The target is a peptidyl-prolyl cis-trans isomerase.

Target sequence: MAMTTTASGLQYEDTTPGNGEEAKAGQNVSVHYTGWLYNDGVQGAKFDSSRDRNSPFDFSLGAGMVIKGWDEGVQGMKIGGHRTLVIPANLGYGARGAGGVIPPNATLKFDVELIKIGR

Starting nanobody (numbered sequentially, as is the target): QVQLQESGGGLVQPGGSLRLSCAASGSTLSEHFAGWYRQVPGKERELVATILINGDTIFADSARGRFTISRGNAKNTVYLQMNNLKPEDTAVYYCWSIRPGVLGGETWGQGTQVTVSS

Predicted structure:
Amino acid sequence: MAMTTTASGLQYEDTTPGNGEEAKAGQNVSVHYTGWLYNDGVQGAKFDSSRDRNSPFDFSLGAGMVIKGWDEGVQGMKIGGHRTLVIPANLGYGARGAGGVIPPNATLKFDVELIKIGR
Amino acid sequence: QVQLQESGGGLVQPGGSLRLSCAASGSTLSEHFAGWYRQVPGKERELVATILINGDTIFADSARGRFTISRGNAKNTVYLQMNNLKPEDTAVYYCWSIRPGVLGGETWGQGTQVTVSS
Repeated sequence: MAMTTTASGLQYEDTTPGNGEEAKAGQNVSVHYTGWLYNDGVQGAKFDSSRDRNSPFDFSLGAGMVIKGWDEGVQGMKIGGHRTLVIPANLGYGARGAGGVIPPNATLKFDVELIKIGR
Repeated sequence: QVQLQESGGGLVQPGGSLRLSCAASGSTLSEHFAGWYRQVPGKERELVATILINGDTIFADSARGRFTISRGNAKNTVYLQMNNLKPEDTAVYYCWSIRPGVLGGETWGQGTQVTVSS
């Protein structure tokens, strides 16, 4: 299984390509996601999932409201699509990490489903 | 936008206890990691404790066994119960929160002084 690596170092693979409208910077989007630590190619501990809360997460795509790997990696998804993102630390939480939940310099893996594109 | 306000700091004798409170306004903390950092002058802020969205907790070694962290019933409050306080626990304690996946979602309170001295 081969992922696409972008110029930023983000890796992604569409596991379900989706149909219809494509997400672009400047649009509000609604996603379901699950995130894990990702060490040396091995999926580690789950740190969060919108599915556990039964509530999709809404954000303005490309606006710097989310980690850089999401702002880049969700662009180009189509509604109903599922995409795996592997996000190096510089596109995630960097050297600082997050409250001991995300270690310094952590690589992250996300599964993302694009639910809706809004205005 | 979440805004955080700490309370409960003060002067306490060694071996004593304090309970810090962090009140969120503007939104609840139900979808946030939340916790406490502390800072001694001239040093970097250090993690004390974090409570995850599912309720699991993480503690720094210096706090493990003496401190507990919990959420309030209203989903907008986080508490740090500090027991068996030592002089080295003297610091400014900052409430902190982040919504996972959101880079700009990290929020800090203004800080509350805890002083442990006889």

Nothing here is measured: every structure and every effect on binding comes from computational prediction.

## Design 1: G104Y

The binder's Gly104, in CDR3, has no consistent contact with the target. Is the binder worse after G104Y than the starting template?

Prediction: No, it binds about the same.

The tyrosine only grazes the target's Gly64, and probably buries too little of its ring to matter. The template is unchanged.

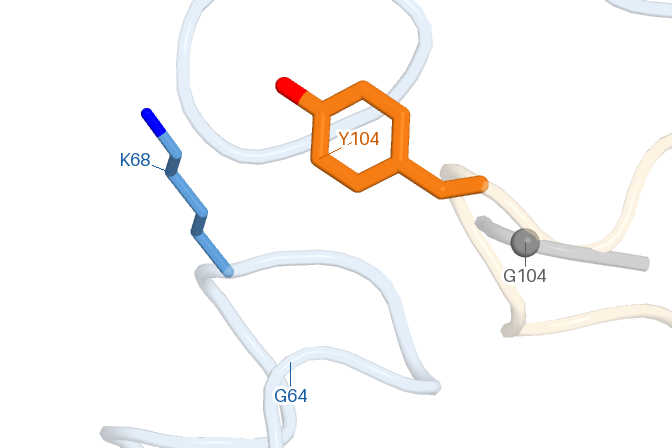
G104Y near the target's Gly64 and Lys68, with the old side chain in gray, the new one in orange and target residues in blue. Each close-up shows one of several predicted models, with close polar atoms joined by dashes; only those that persist from model to model count as bonds in the text.

## Design 2: I58Q

The binder's Ile58, in CDR2, rests against Val101 in a target loop. Would one anticipate the I58Q variant to bind less well than the template?

Prediction: Yes, weaker binding is anticipated.

No reliable bound arrangement emerges, so the new contacts are unknown. A polar amide is plausibly a poor partner for valine's hydrocarbon side chain. The template keeps Ile58.

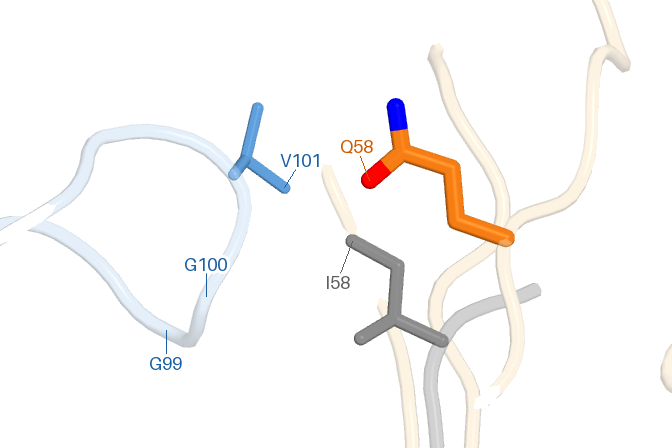
I58Q beside the target's Gly99, Gly100 and Val101.

## Design 3: E31D

The binder's Glu31, in CDR1, lies against the target's helical Arg53. Is it true that E31D would leave binding unaffected?

Prediction: Yes, essentially unaffected.

Aspartate keeps the charge but is shorter, and it holds no lasting contact. The binder's Phe33 also loses touch with the target's Phe47. The contact with Arg53 seems to contribute little, and the template stays.

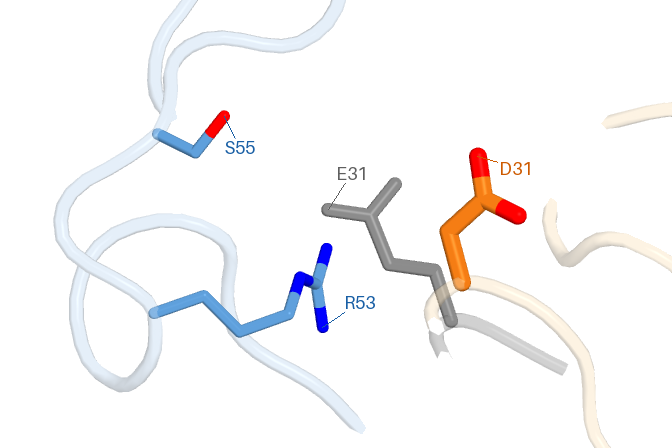
E31D with the target's Arg53 and Ser55.

## Design 4: F33W

The binder's Phe33, in CDR1, sits against the target's Phe47 and Val101. What's the likely effect of F33W?

Prediction: Likely a gain in binding.

Tryptophan keeps both partners and also reaches the target's Ala98 and Ile102. Its larger ring probably covers this nonpolar patch more fully, outweighing the contacts that the binder's Ile98 loses with the target's Tyr93 and Ala98. This design becomes the template.

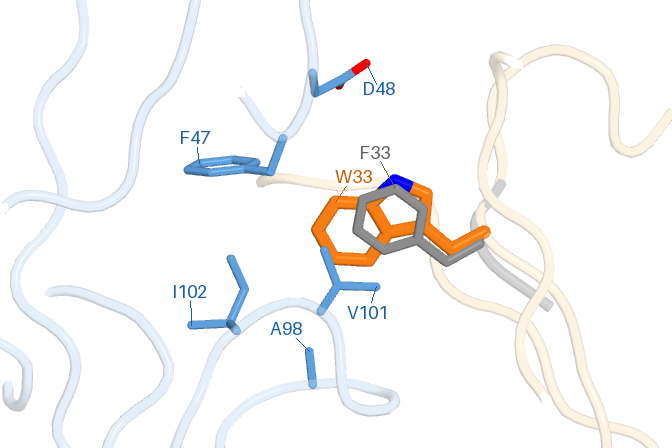
F33W among the target's Phe47, Ala98, Val101 and Ile102.

## Design 5: L52D and I58F

The binder's Leu52 and Ile58, both in CDR2, lean on the target's Val101. Should the variant with L52D and I58F be considered a downgrade from the template?

Prediction: Yes, a severe downgrade.

The binder's position on the target becomes uncertain. Burying a charge beside valine could be costly, and a rigid ring might not fit where isoleucine does, but the two effects cannot be separated. Neither swap is kept.

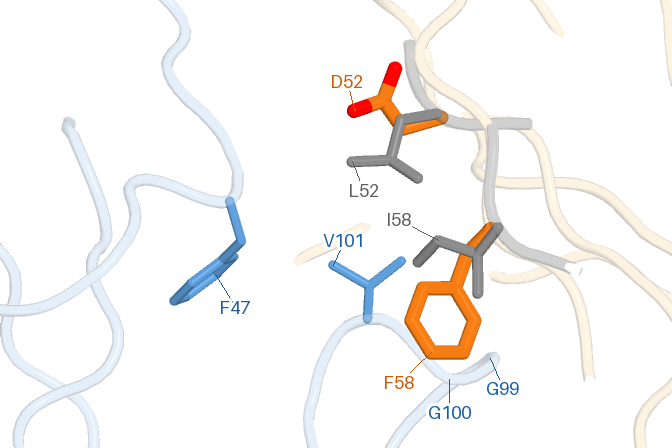
L52D and I58F near the target's Phe47, Gly100 and Val101.

## Design 6: I58Y and R99Y

The binder's Ile58 touches the target's Val101, while its Arg99, in CDR3, lies against Phe57 on a target strand. Is the binder worse after I58Y and R99Y than the template?

Prediction: Yes, it binds far worse.

There is no dependable structure of the complex to inspect. Tyrosine may crowd the site at position 58, and at position 99 it removes a positive charge beside an aromatic ring. Either or both could be responsible, and both are dropped.

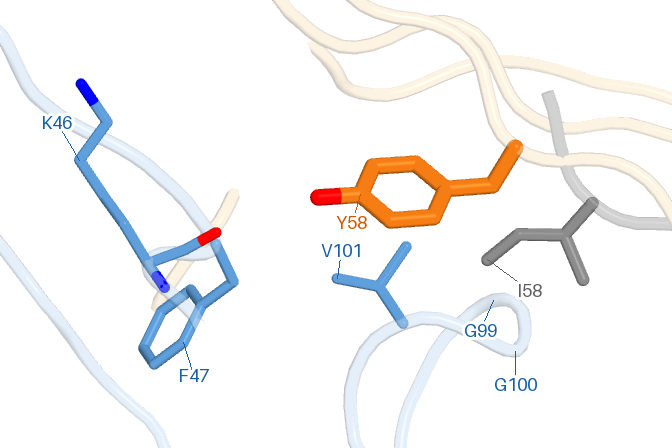
I58Y with the target's Phe47, Gly99, Gly100 and Val101.

## Design 7: L103K

The binder's Leu103, in CDR3, makes a backbone-to-backbone hydrogen bond with the target's Met65 and nestles against Val66 and Ile67. Would one anticipate the L103K variant to bind less well than the template?

Prediction: No, comparable binding is anticipated.

Lysine gives up those contacts and lies against the target's Gly64. Elsewhere, the binder's Tyr37 gains a hydrogen bond to the backbone of the target's Gly99, and its Glu106 gains a salt bridge with the target's Arg96. These may offset the loss. The template is retained.

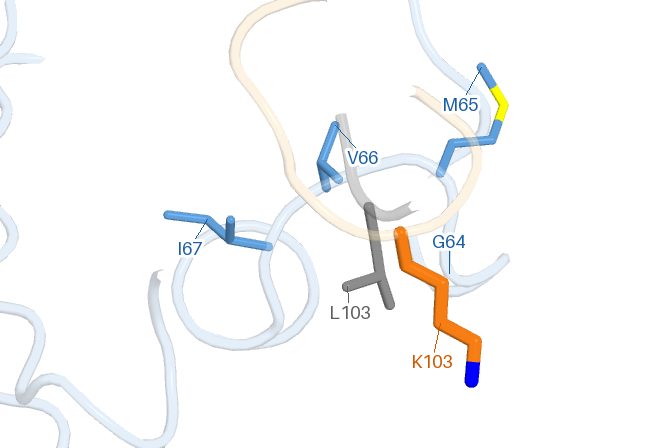
L103K along the target's Gly64, Met65, Val66 and Ile67.

## Design 8: I58V and L103G

The binder's Ile58 meets the target's Val101, and its Leu103 runs along the target's Met65, Val66 and Ile67. Is it true that I58V with L103G would leave binding unaffected?

Prediction: Yes, it would hardly change.

The binder's Val58 now touches the target's Gly100, and the backbone of its Gly103 hydrogen-bonds to the target's Tyr93. The binder's Tyr37 and Glu106 gain the same interactions as in the previous design. Valine may preserve enough of isoleucine's character, while the CDR3 loop seems able to rearrange. Neither swap is carried forward.

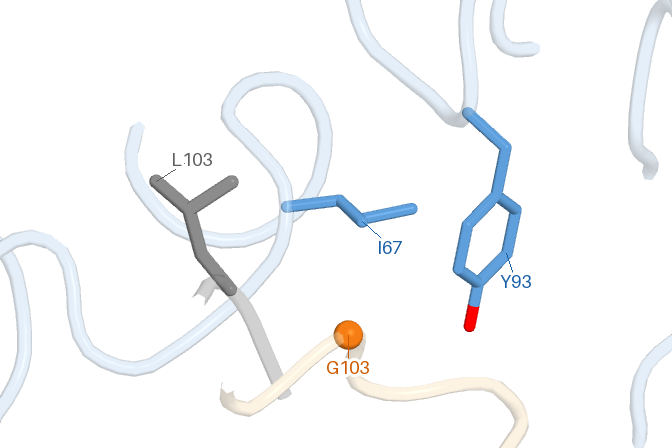
L103G with the target's Ile67 and Tyr93, the old binder laid onto the new pose.

## Design 9: E31T and W33A

In the current template, the binder's Glu31 hydrogen-bonds to the target's Ser55, and its Trp33 covers the target's Phe47, Ala98, Val101 and Ile102. What's the likely effect of E31T with W33A?

Prediction: Likely a large loss in binding.

No trustworthy binding mode is found. Alanine's methyl group cannot cover what tryptophan does, which makes W33A the natural suspect, although E31T may contribute. The template keeps both of its residues.

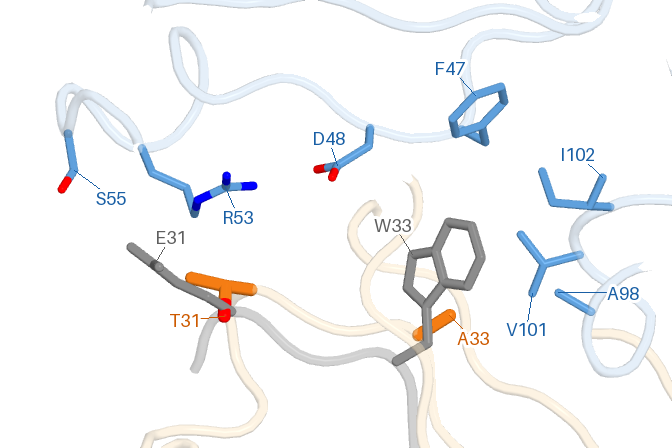
E31T and W33A with the target's Phe47, Arg53, Ser55, Ala98, Val101 and Ile102.

## Design 10: R99K

The binder's Arg99 rests on the target's Phe57. Should the R99K variant be considered a downgrade from the template?

Prediction: Yes, a downgrade.

Lysine only brushes Phe57. The positive charge is preserved, so the difference may lie in arginine's flat guanidinium group, which can stack against an aromatic ring. Arg99 stays.

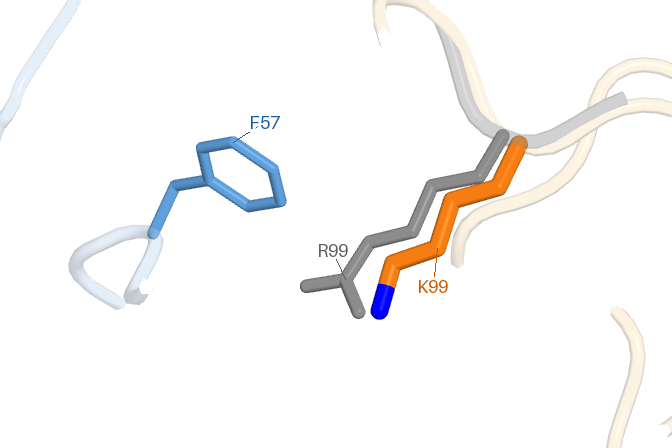
R99K beside the target's Phe57.

## Design 11: E31T and T50N

The binder's Glu31 hydrogen-bonds to the target's Ser55, and its Thr50, in CDR2, to the backbone of the target's Gly99. Is the binder worse after E31T and T50N than the template?

Prediction: Yes, it binds worse.

The binder's Asn50 preserves the bond to Gly99, but its Thr31 finds no stable partner, and its Trp96 loses contact with the target's Ala98. Keeping a hydrogen bond apparently does not guarantee keeping the fit around it. The loss cannot be assigned to either swap, and neither is adopted.

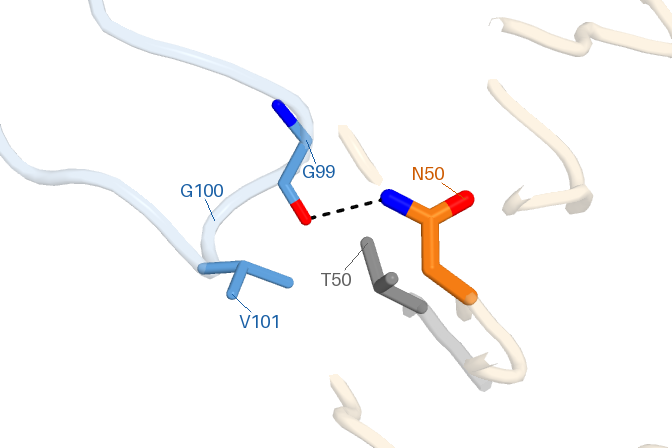
T50N next to the target's Gly99, Gly100 and Val101.

## Design 12: R99M

The binder's Arg99 contacts the ring of the target's Phe57, and methionine is similarly long but uncharged. Would one anticipate the R99M variant to bind less well than the template?

Prediction: Yes, one would anticipate weaker binding.

Like lysine, methionine only skims Phe57. The binder's Glu106 gains its salt bridge with the target's Arg96, but that is apparently not enough. Neither charge nor length alone seems to replace arginine in this template, which stays as it is.

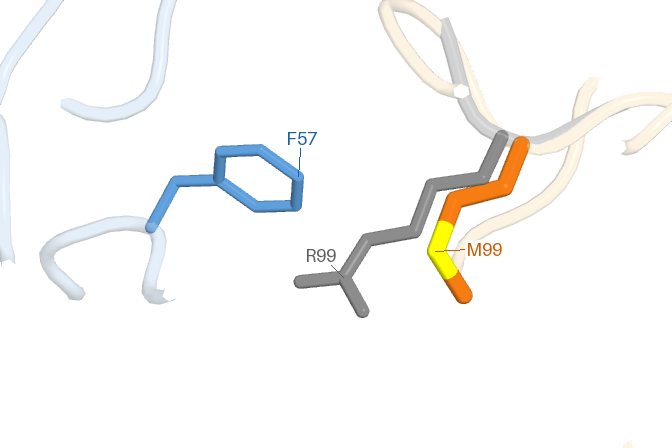
R99M beside the target's Phe57.

## Design 13: G101L

The binder's Gly101, in CDR3, uses its backbone to hydrogen-bond with the target's Ile67 backbone and with Tyr93. Is it true that G101L would leave binding unaffected?

Prediction: No, binding would rise sharply.

Leucine keeps both bonds and settles among the target's Tyr33, Phe57, Ile67, Trp70 and Phe110. It probably fills a largely aromatic pocket that glycine leaves empty, burying nonpolar surface without disturbing the backbone bonds.

The binder's Leu103 also gains packing against the target's Met65, and its Glu106 pairs with the target's Arg96. The binder's Arg99 leaves Phe57, so that contact appears dispensable once the pocket is filled. This design becomes the template.

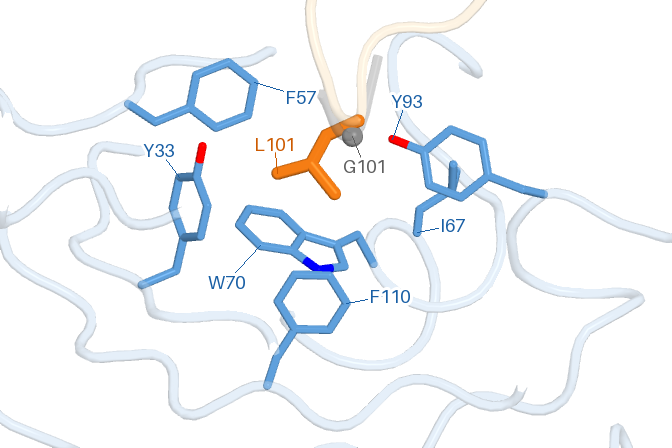
G101L among the target's Tyr33, Phe57, Ile67, Trp70, Tyr93 and Phe110.

## Design 14: I58L

The binder's Ile58 still sits against the target's Val101. What's the likely effect of I58L?

Prediction: Likely no real change.

Leucine touches the same valine. Taken with the earlier swaps here, this suggests that a modest aliphatic side chain matters more than its exact branching. The template keeps Ile58.

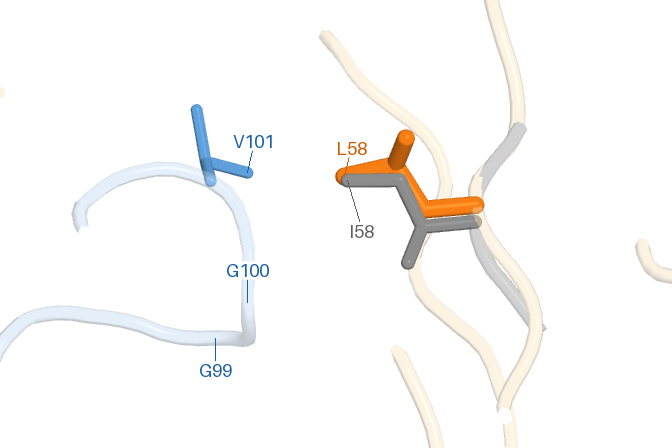
I58L beside the target's Gly99, Gly100 and Val101.

## Design 15: I98L and L103V

In CDR3, the binder's Ile98 just grazes the target's Ala98. Its Leu103 bonds to the backbone of the target's Met65 and lies against Met65, Val66 and Ile67. Should the variant with I98L and L103V be considered a downgrade from the template?

Prediction: No, an upgrade.

The binder's Leu98 lightly touches the target's Tyr93 and Ala98. Its Val103 keeps the backbone bond and the packing with Met65 and Val66, but loses Ile67. These small changes do not explain the gain, and neither swap can be credited alone. Both enter the template.

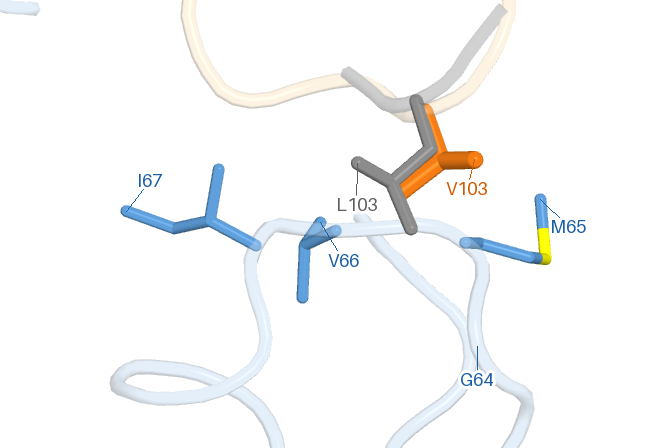
L103V along the target's Gly64, Met65, Val66 and Ile67.

## Design 16: N54D

The binder's Asn54, in CDR2, makes no persistent contact with the target. Is the binder worse after N54D than the template?

Prediction: No, its binding is about the same.

The new negative charge lies near the target's Asp52. Like charges repel, but water may screen them at this seemingly peripheral position. The swap is not kept.

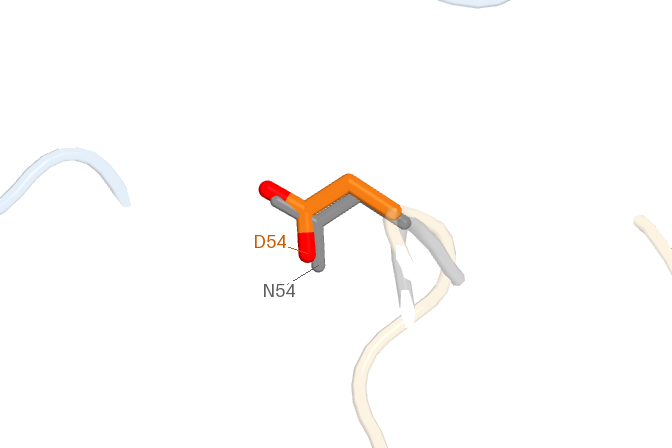
N54D, with no target residue close enough to be drawn.

## What the target wants

The best design overall is design 15, which carries F33W, I98L, G101L and L103V. It is predicted to bind far better than the starting nanobody, with a confidently modelled interface.

Final sequence: QVQLQESGGGLVQPGGSLRLSCAASGSTLSEHWAGWYRQVPGKERELVATILINGDTIFADSARGRFTISRGNAKNTVYLQMNNLKPEDTAVYYCWSLRPLVVGGETWGQGTQVTVSS

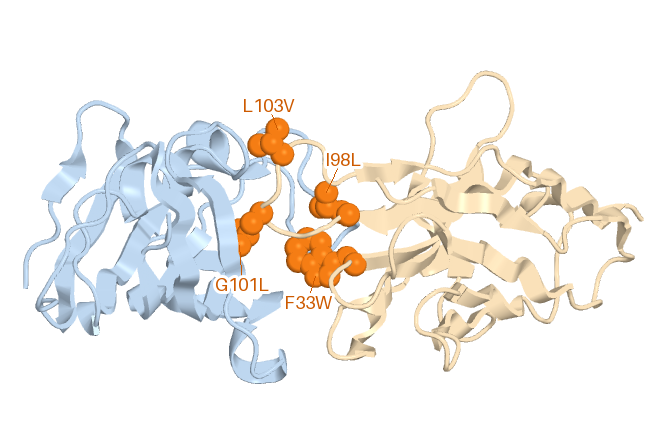
The whole final complex, with the target in pale blue, the binder in pale orange and the side chains that differ from the start as orange spheres.

Above all, the predictions favor a hydrophobic side chain such as leucine at binder position 101, filling the pocket formed by the target's Tyr33, Phe57, Ile67, Trp70 and Phe110 while its backbone bonds to Ile67 and Tyr93. Around it, the binder's Pro100 meets the target's Asp48, its Val102 meets Phe57, and its Val103 pairs with the Met65 backbone. Position 103 tolerates varied side chains, and valine there is favored in combination with Leu98.

They also favor nonpolar cover for the target's Phe47 and its loop from Ala98 to Ile102: a large aromatic at binder position 33, with aliphatic residues at 52 and 58. The binder's Leu47 and Trp96 also rest on this loop, its Tyr37 and Thr50 hydrogen-bond to the Gly99 backbone, and its Glu106 forms a salt bridge with the target's Arg96.

The predictions disfavor glutamine at binder position 58 and, at least while the pocket is empty, lysine or methionine in place of Arg99. Alanine at 33, aspartate at 52, aromatics at 58, tyrosine at 99, threonine at 31 and asparagine at 50 also warrant caution, though each appears only in a paired swap. Added bulk at 104 or negative charge at 54 brings no predicted benefit.